# Design review: a nanobody against a DUF3768 domain-containing protein

The starting design is a 124-residue nanobody modelled across the strands and neighbouring loops of a DUF3768 domain-containing protein from Phyllobacteriaceae.

Target: MLDENLVKIRQLNDDLRIRRLGGTIVITAGIAGLGASAVTKTIAAIAAFDAFTPENDPNGEHDCAVMTVDGVKIIWKIDYYDLKRQFLSPDASDRNVTSRVMTVMRADEY

Starting nanobody: EVQLVESGGGLVQPGGSLRLSCAASGFTFRPIDIIGWVRRAPGKGEELVARISLAIGLTSYADSVKGRFTISADISKNTAYLQMNSLRVEDTAVYYCAKLEIYGFGGDIEVLYWGQGTLVTVSS

CDR1 and CDR2 gather around target Val66 and Tyr110, while CDR3 runs along the strand carrying target Lys77, Asp79 and Tyr81. Numbering is sequential along each chain, without an antibody scheme.

All structures and outcomes here come from computation rather than experiment. Each variant makes substitutions in the nanobody and is compared with the template, the best design so far.

## R51S

Predicted affinity falls with R51S. Binder Arg51 in CDR2 only grazes target Tyr110, and the serine variant cannot be placed reliably. So slight a contact does not explain the loss.

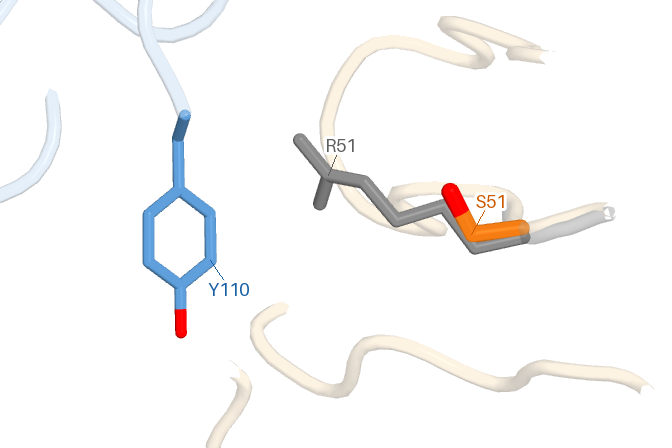
R51S overlaid on the template pose near target Tyr110, with the old side chain gray, the new one orange and the target blue. The close-ups each come from a single predicted structure, whose polar contacts are dashed; only those that persist from model to model count as bonds in the text.

## I32N

I32N scores below the template. In CDR1, Ile32 rests against target Cys64, Ile75 and Tyr110, with a backbone hydrogen bond to the last. The variant's pose is uncertain, but a polar amide probably suits this hydrophobic patch poorly.

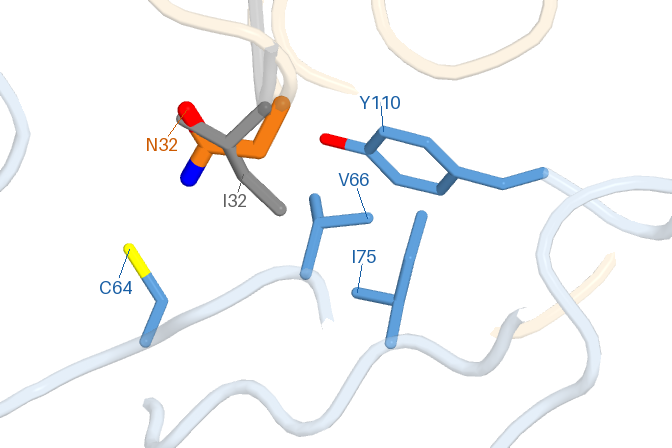
I32N overlaid on the template pose, with target Cys64, Val66, Ile75 and Tyr110.

## Y103R

Y103R leaves predicted affinity about level and is not kept. Binder Tyr103 in CDR3 lies against target Leu88. Its ring may be dispensable, though no dependable model shows what arginine does instead.

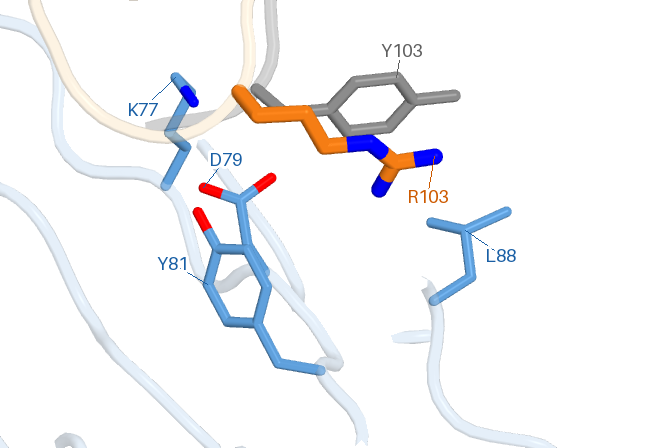
Y103R with target Lys77, Asp79, Tyr81 and Leu88.

## G104P

Predicted affinity rises with G104P, which becomes the template. Glycine makes backbone hydrogen bonds to target Asp79 and Tyr81; proline instead presses against target Lys77, Thr103 and Met105. Binder Phe105 leaves target Thr28 and gains Tyr81 and Arg85, including a backbone hydrogen bond to Tyr81. The compact ring plausibly fills space while stiffening CDR3.

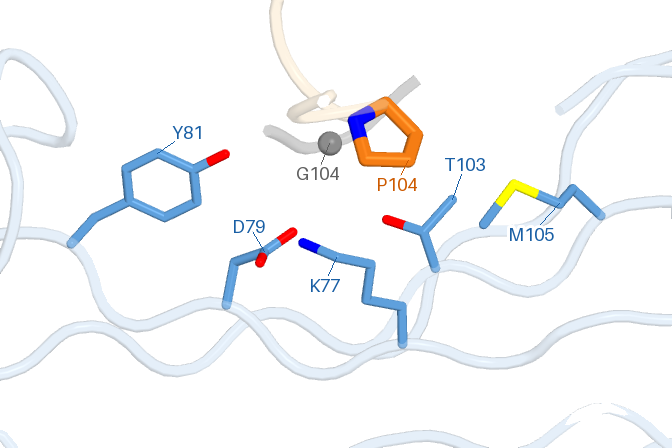
G104P with target Lys77, Asp79, Tyr81, Thr103 and Met105.

## I32R/F105A

I32R/F105A scores far below the template and has no trustworthy pose. It puts a charge at binder Ile32's hydrophobic patch and removes the ring that meets target Val26, Tyr81, Arg85 and Val101. Either could be costly, and their effects cannot be separated.

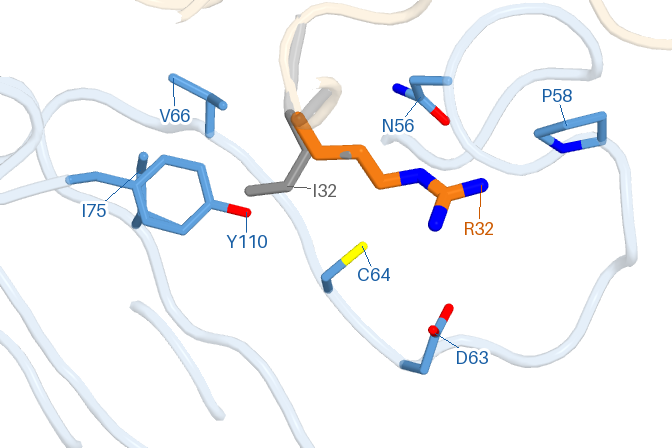
I32R overlaid on the template pose, with target residues including Cys64, Val66, Ile75 and Tyr110.

## F105W

With F105W, predicted affinity falls sharply. Binder Phe105 fits among target Val26, Tyr81, Arg85 and Val101. The larger indole may not fit that space, although the variant's placement is too uncertain to confirm this.

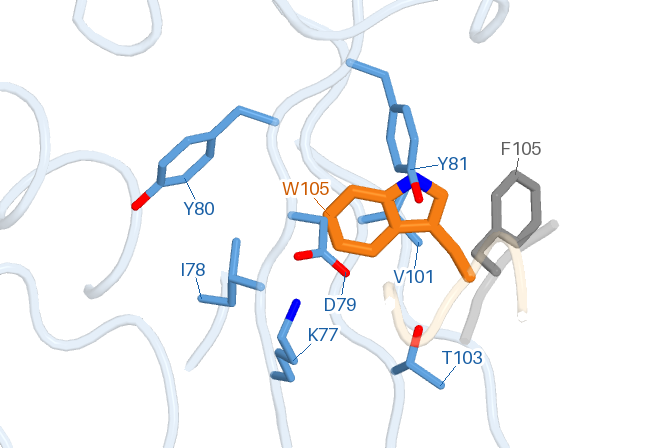
F105W overlaid on the template pose, with target residues including Asp79, Tyr81 and Val101.

## I34M/A55E

The pair I34M/A55E scores far below the template. Binder Ile34 contacts target Tyr110, and binder Ala55 contacts target Val66. A longer chain at the first site or a charge at the second could disturb packing, but no reliable pose emerges and neither substitution is tested alone.

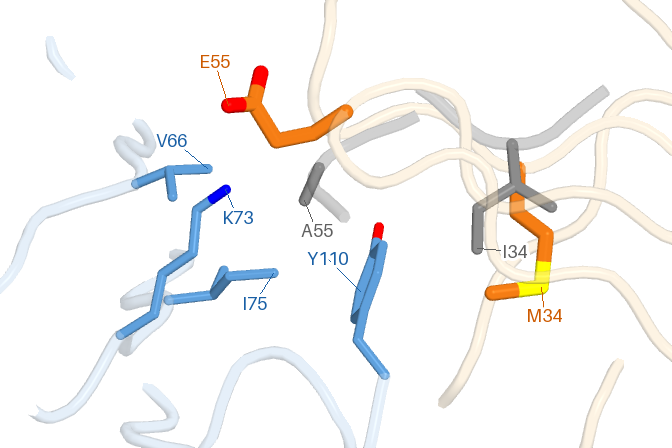
I34M/A55E with target Val66, Lys73, Ile75 and Tyr110.

## I32L

Predicted affinity falls with I32L. Leucine keeps isoleucine's contacts with target Cys64, Val66, Ile75 and Tyr110 and adds Ala65, but binder Ala55 loses target Val66. Shape appears to matter here as well as hydrophobicity.

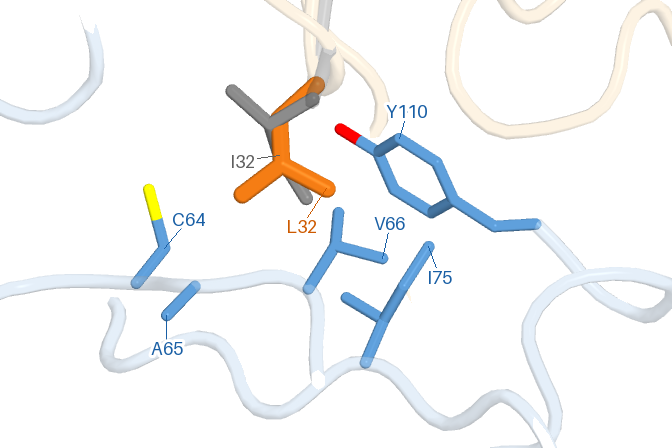
I32L with target Cys64, Ala65, Val66, Ile75 and Tyr110.

## Y103F/P104H

Y103F/P104H brings a steep fall in predicted affinity and leaves the pose unresolved. Binder Tyr103, beside target Asp79 and Leu88, loses its hydroxyl, while histidine replaces the proline lying against target Lys77, Thr103 and Met105. The earlier tolerance of Y103R casts suspicion on histidine without isolating it.

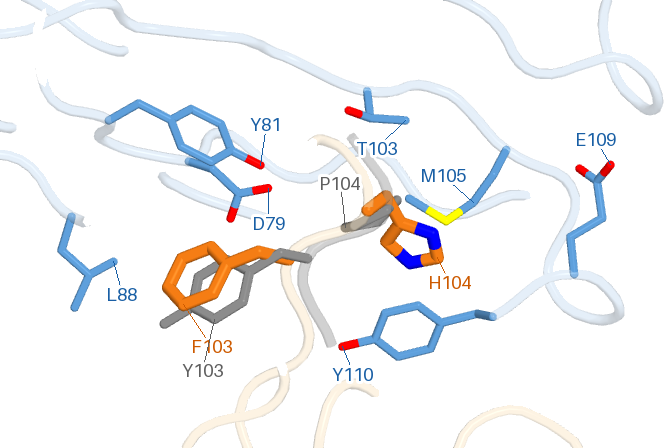
Y103F/P104H with target residues including Asp79, Leu88, Thr103 and Met105.

## I56L/E101D

I56L/E101D scores below the template. Binder Ile56 leans on target Ala107 and Asp108; binder Glu101 forms a salt bridge with target Lys77, close to the like-charged Asp79. Altered branching or a shorter acidic side chain might be responsible, but the variant's contacts cannot be established.

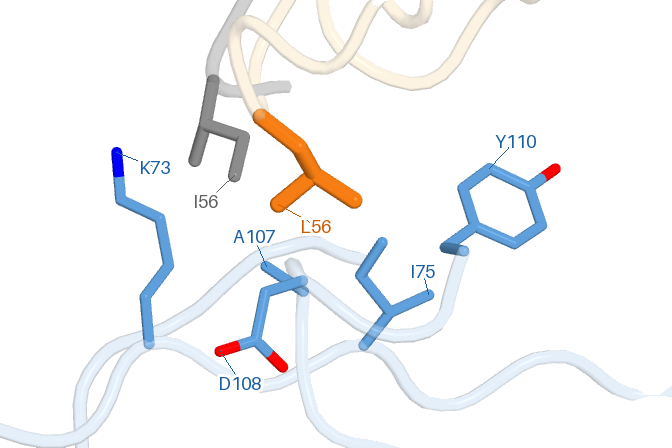
I56L overlaid on the template pose, with target residues including Lys73, Ala107 and Asp108.

## I34V

I34V scores above the template and is carried forward with G104P. Valine retains the contact with target Tyr110, which gains a hydrogen bond from binder Ser53 to its backbone and a contact with binder Ile102. Binder Phe105 loses its backbone bond to target Tyr81. The smaller side chain may let all three CDRs settle around target Tyr110.

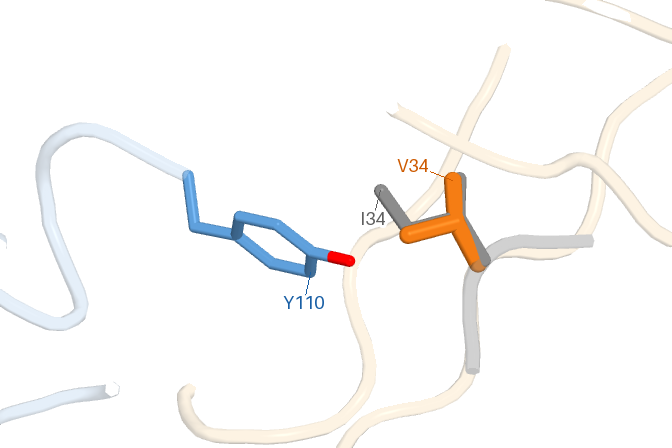
I34V with target Tyr110.

## V111F

Predicted affinity falls with V111F. Neither side chain at this CDR3 position holds a persistent target contact, and binder Pro104 gains one with target Tyr110. The contacts leave the decline unexplained.

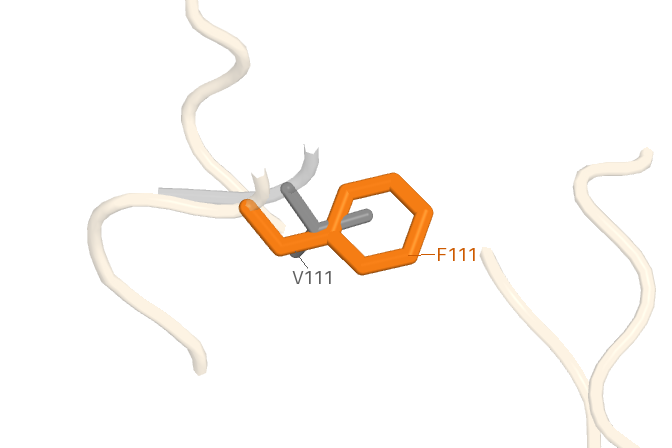
V111F, with no target residue near enough to draw.

## F105Y/G106S

Predicted affinity rises with F105Y/G106S, and both join the template. Binder Tyr105 keeps the ring's contacts and adds a hydrogen bond to target Arg85. Where binder Gly106 only brushes target Tyr81, serine sits against it and hydrogen-bonds through both backbone and side chain. Binder Pro104 also gains target Tyr110. Adding polar bonds while preserving packing probably helps, though neither substitution can be credited alone.

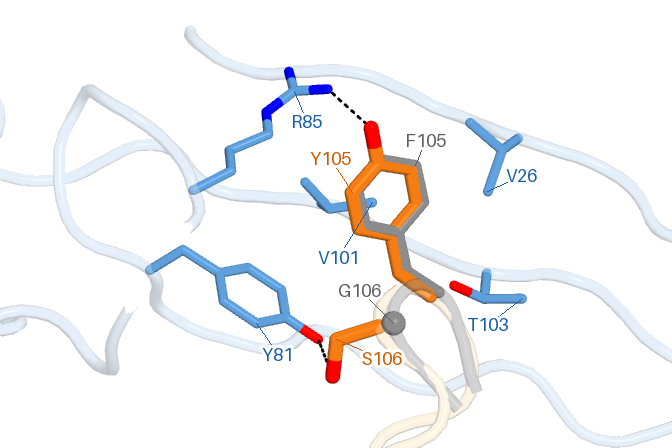
F105Y/G106S with target Val26, Tyr81, Arg85, Val101 and Thr103.

## R30L

R30L scores below the template. Binder Arg30 in CDR1 lies along target Asn56 and Pro58 and hydrogen-bonds to the Asn56 backbone. Leucine touches target Glu55 and Asn56 but loses Pro58 and the bond, suggesting that this polar loop prefers a long hydrogen-bond donor.

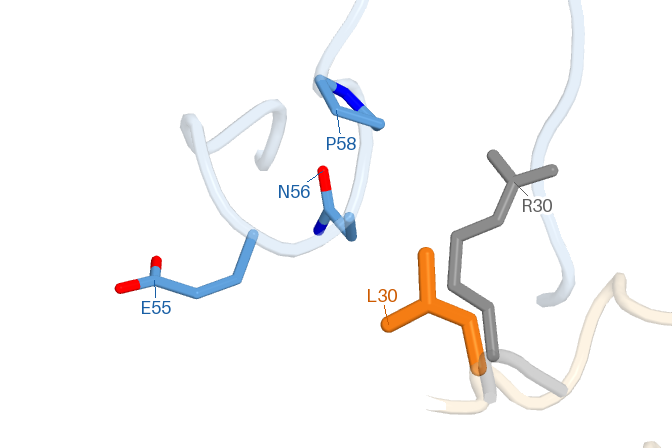
R30L with target Glu55, Asn56 and Pro58.

## A55F/P104I

Predicted affinity falls steeply with A55F/P104I. Binder Phe55 keeps target Val66 and spreads onto Lys73, Ile75 and Ala107, but loses alanine's backbone bond to Lys73. Binder Ile104 keeps proline's contacts, adding target Lys77 and a backbone bond to Asp79. Other contacts appear too, although binder Ser106 loses its side-chain bond to target Tyr81. Crowding or lost loop rigidity may outweigh the gains; the pair does not tell which.

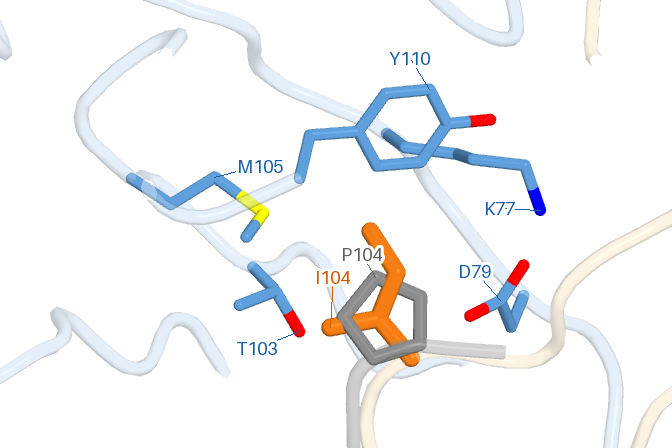
P104I with target Lys77, Asp79, Thr103, Met105 and Tyr110.

## I32T

The I32T variant scores below the template. Threonine reaches only target Cys64 and Ala65, giving up Val66, Ile75 and Tyr110. It branches like isoleucine but seems too short and polar to cover the patch.

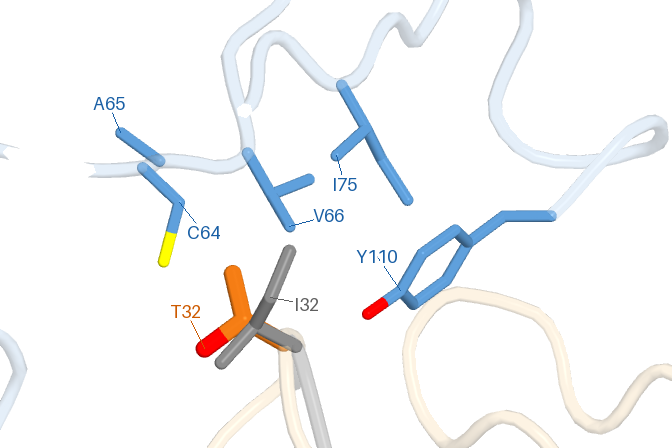
I32T with target Cys64, Ala65, Val66, Ile75 and Tyr110.

## Y105G

Y105G scores far below the template. The ring's contacts with target Val26, Tyr81, Arg85 and Val101 shrink to a glancing touch on Tyr81. Binder Ser106 loses its bonds to that residue, and binder Pro104 loses target Tyr110, so the ring likely anchors its neighbours too.

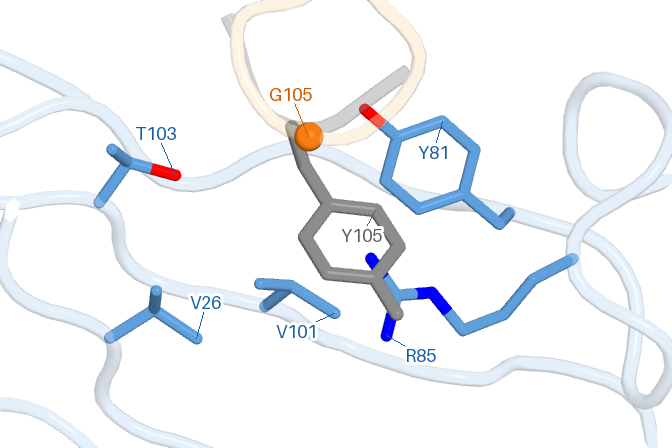
Y105G with target Val26, Tyr81, Arg85, Val101 and Thr103.

## I102D

With I102D, predicted affinity falls a long way. Aspartate keeps isoleucine's backbone bond to target Lys77 and its contact with target Tyr110, so contacts alone do not explain this. Partly burying a carboxylate against an aromatic ring may be the cost.

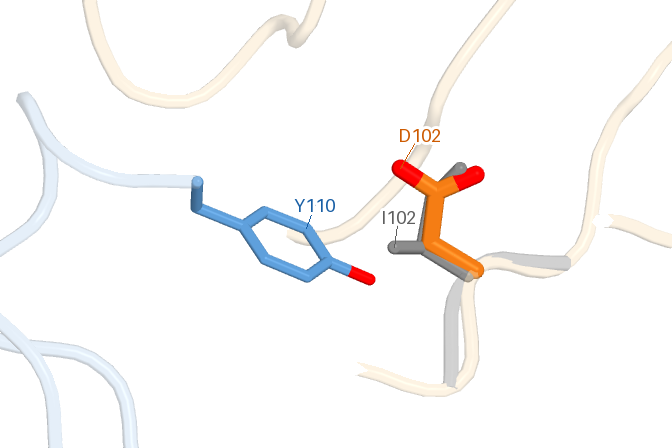
I102D with target Tyr110.

## The design with I34V/G104P/F105Y/G106S

The best design carries I34V/G104P/F105Y/G106S. It scores far above the start, and its interface is modelled with confidence.

Final nanobody: EVQLVESGGGLVQPGGSLRLSCAASGFTFRPIDVIGWVRRAPGKGEELVARISLAIGLTSYADSVKGRFTISADISKNTAYLQMNSLRVEDTAVYYCAKLEIYPYSGDIEVLYWGQGTLVTVSS

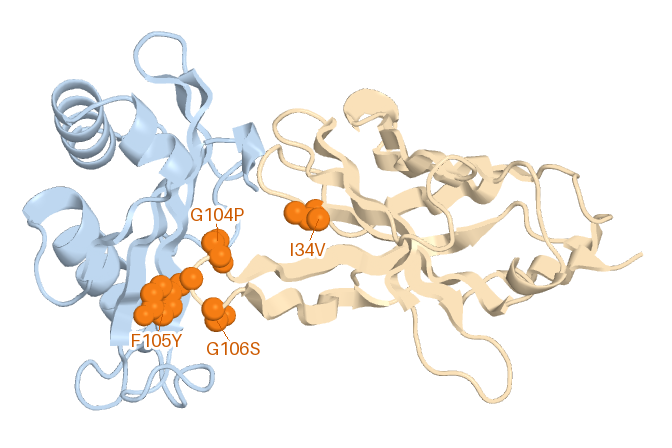
The final complex, with the target pale blue, the binder pale orange and side chains that differ from the start as orange spheres.

## What this target wants from a binder

The predictions favor closely fitted hydrophobic side chains around target Val66, Ile75 and Tyr110: on the binder, Ile32, the small Val34 and the uncharged Ile102, supported by Ser53's hydrogen bond. In CDR3 they favor compact Pro104 against target Thr103 and Met105, followed by a tyrosine and serine pair that bonds to target Arg85 and Tyr81. Binder Arg30 is preferred over leucine at the target's Asn56 loop. Binder Ala55, Ile56 and the salt-bridging Glu101 are reasonable to keep, though they are only tested in pairs.

The predictions disfavor polar or differently branched residues at binder position 32, aspartate at 102, and either removing the ring at 105 or enlarging it to tryptophan. They also favor retaining binder Arg51 and Val111, despite little or no direct contact with the target.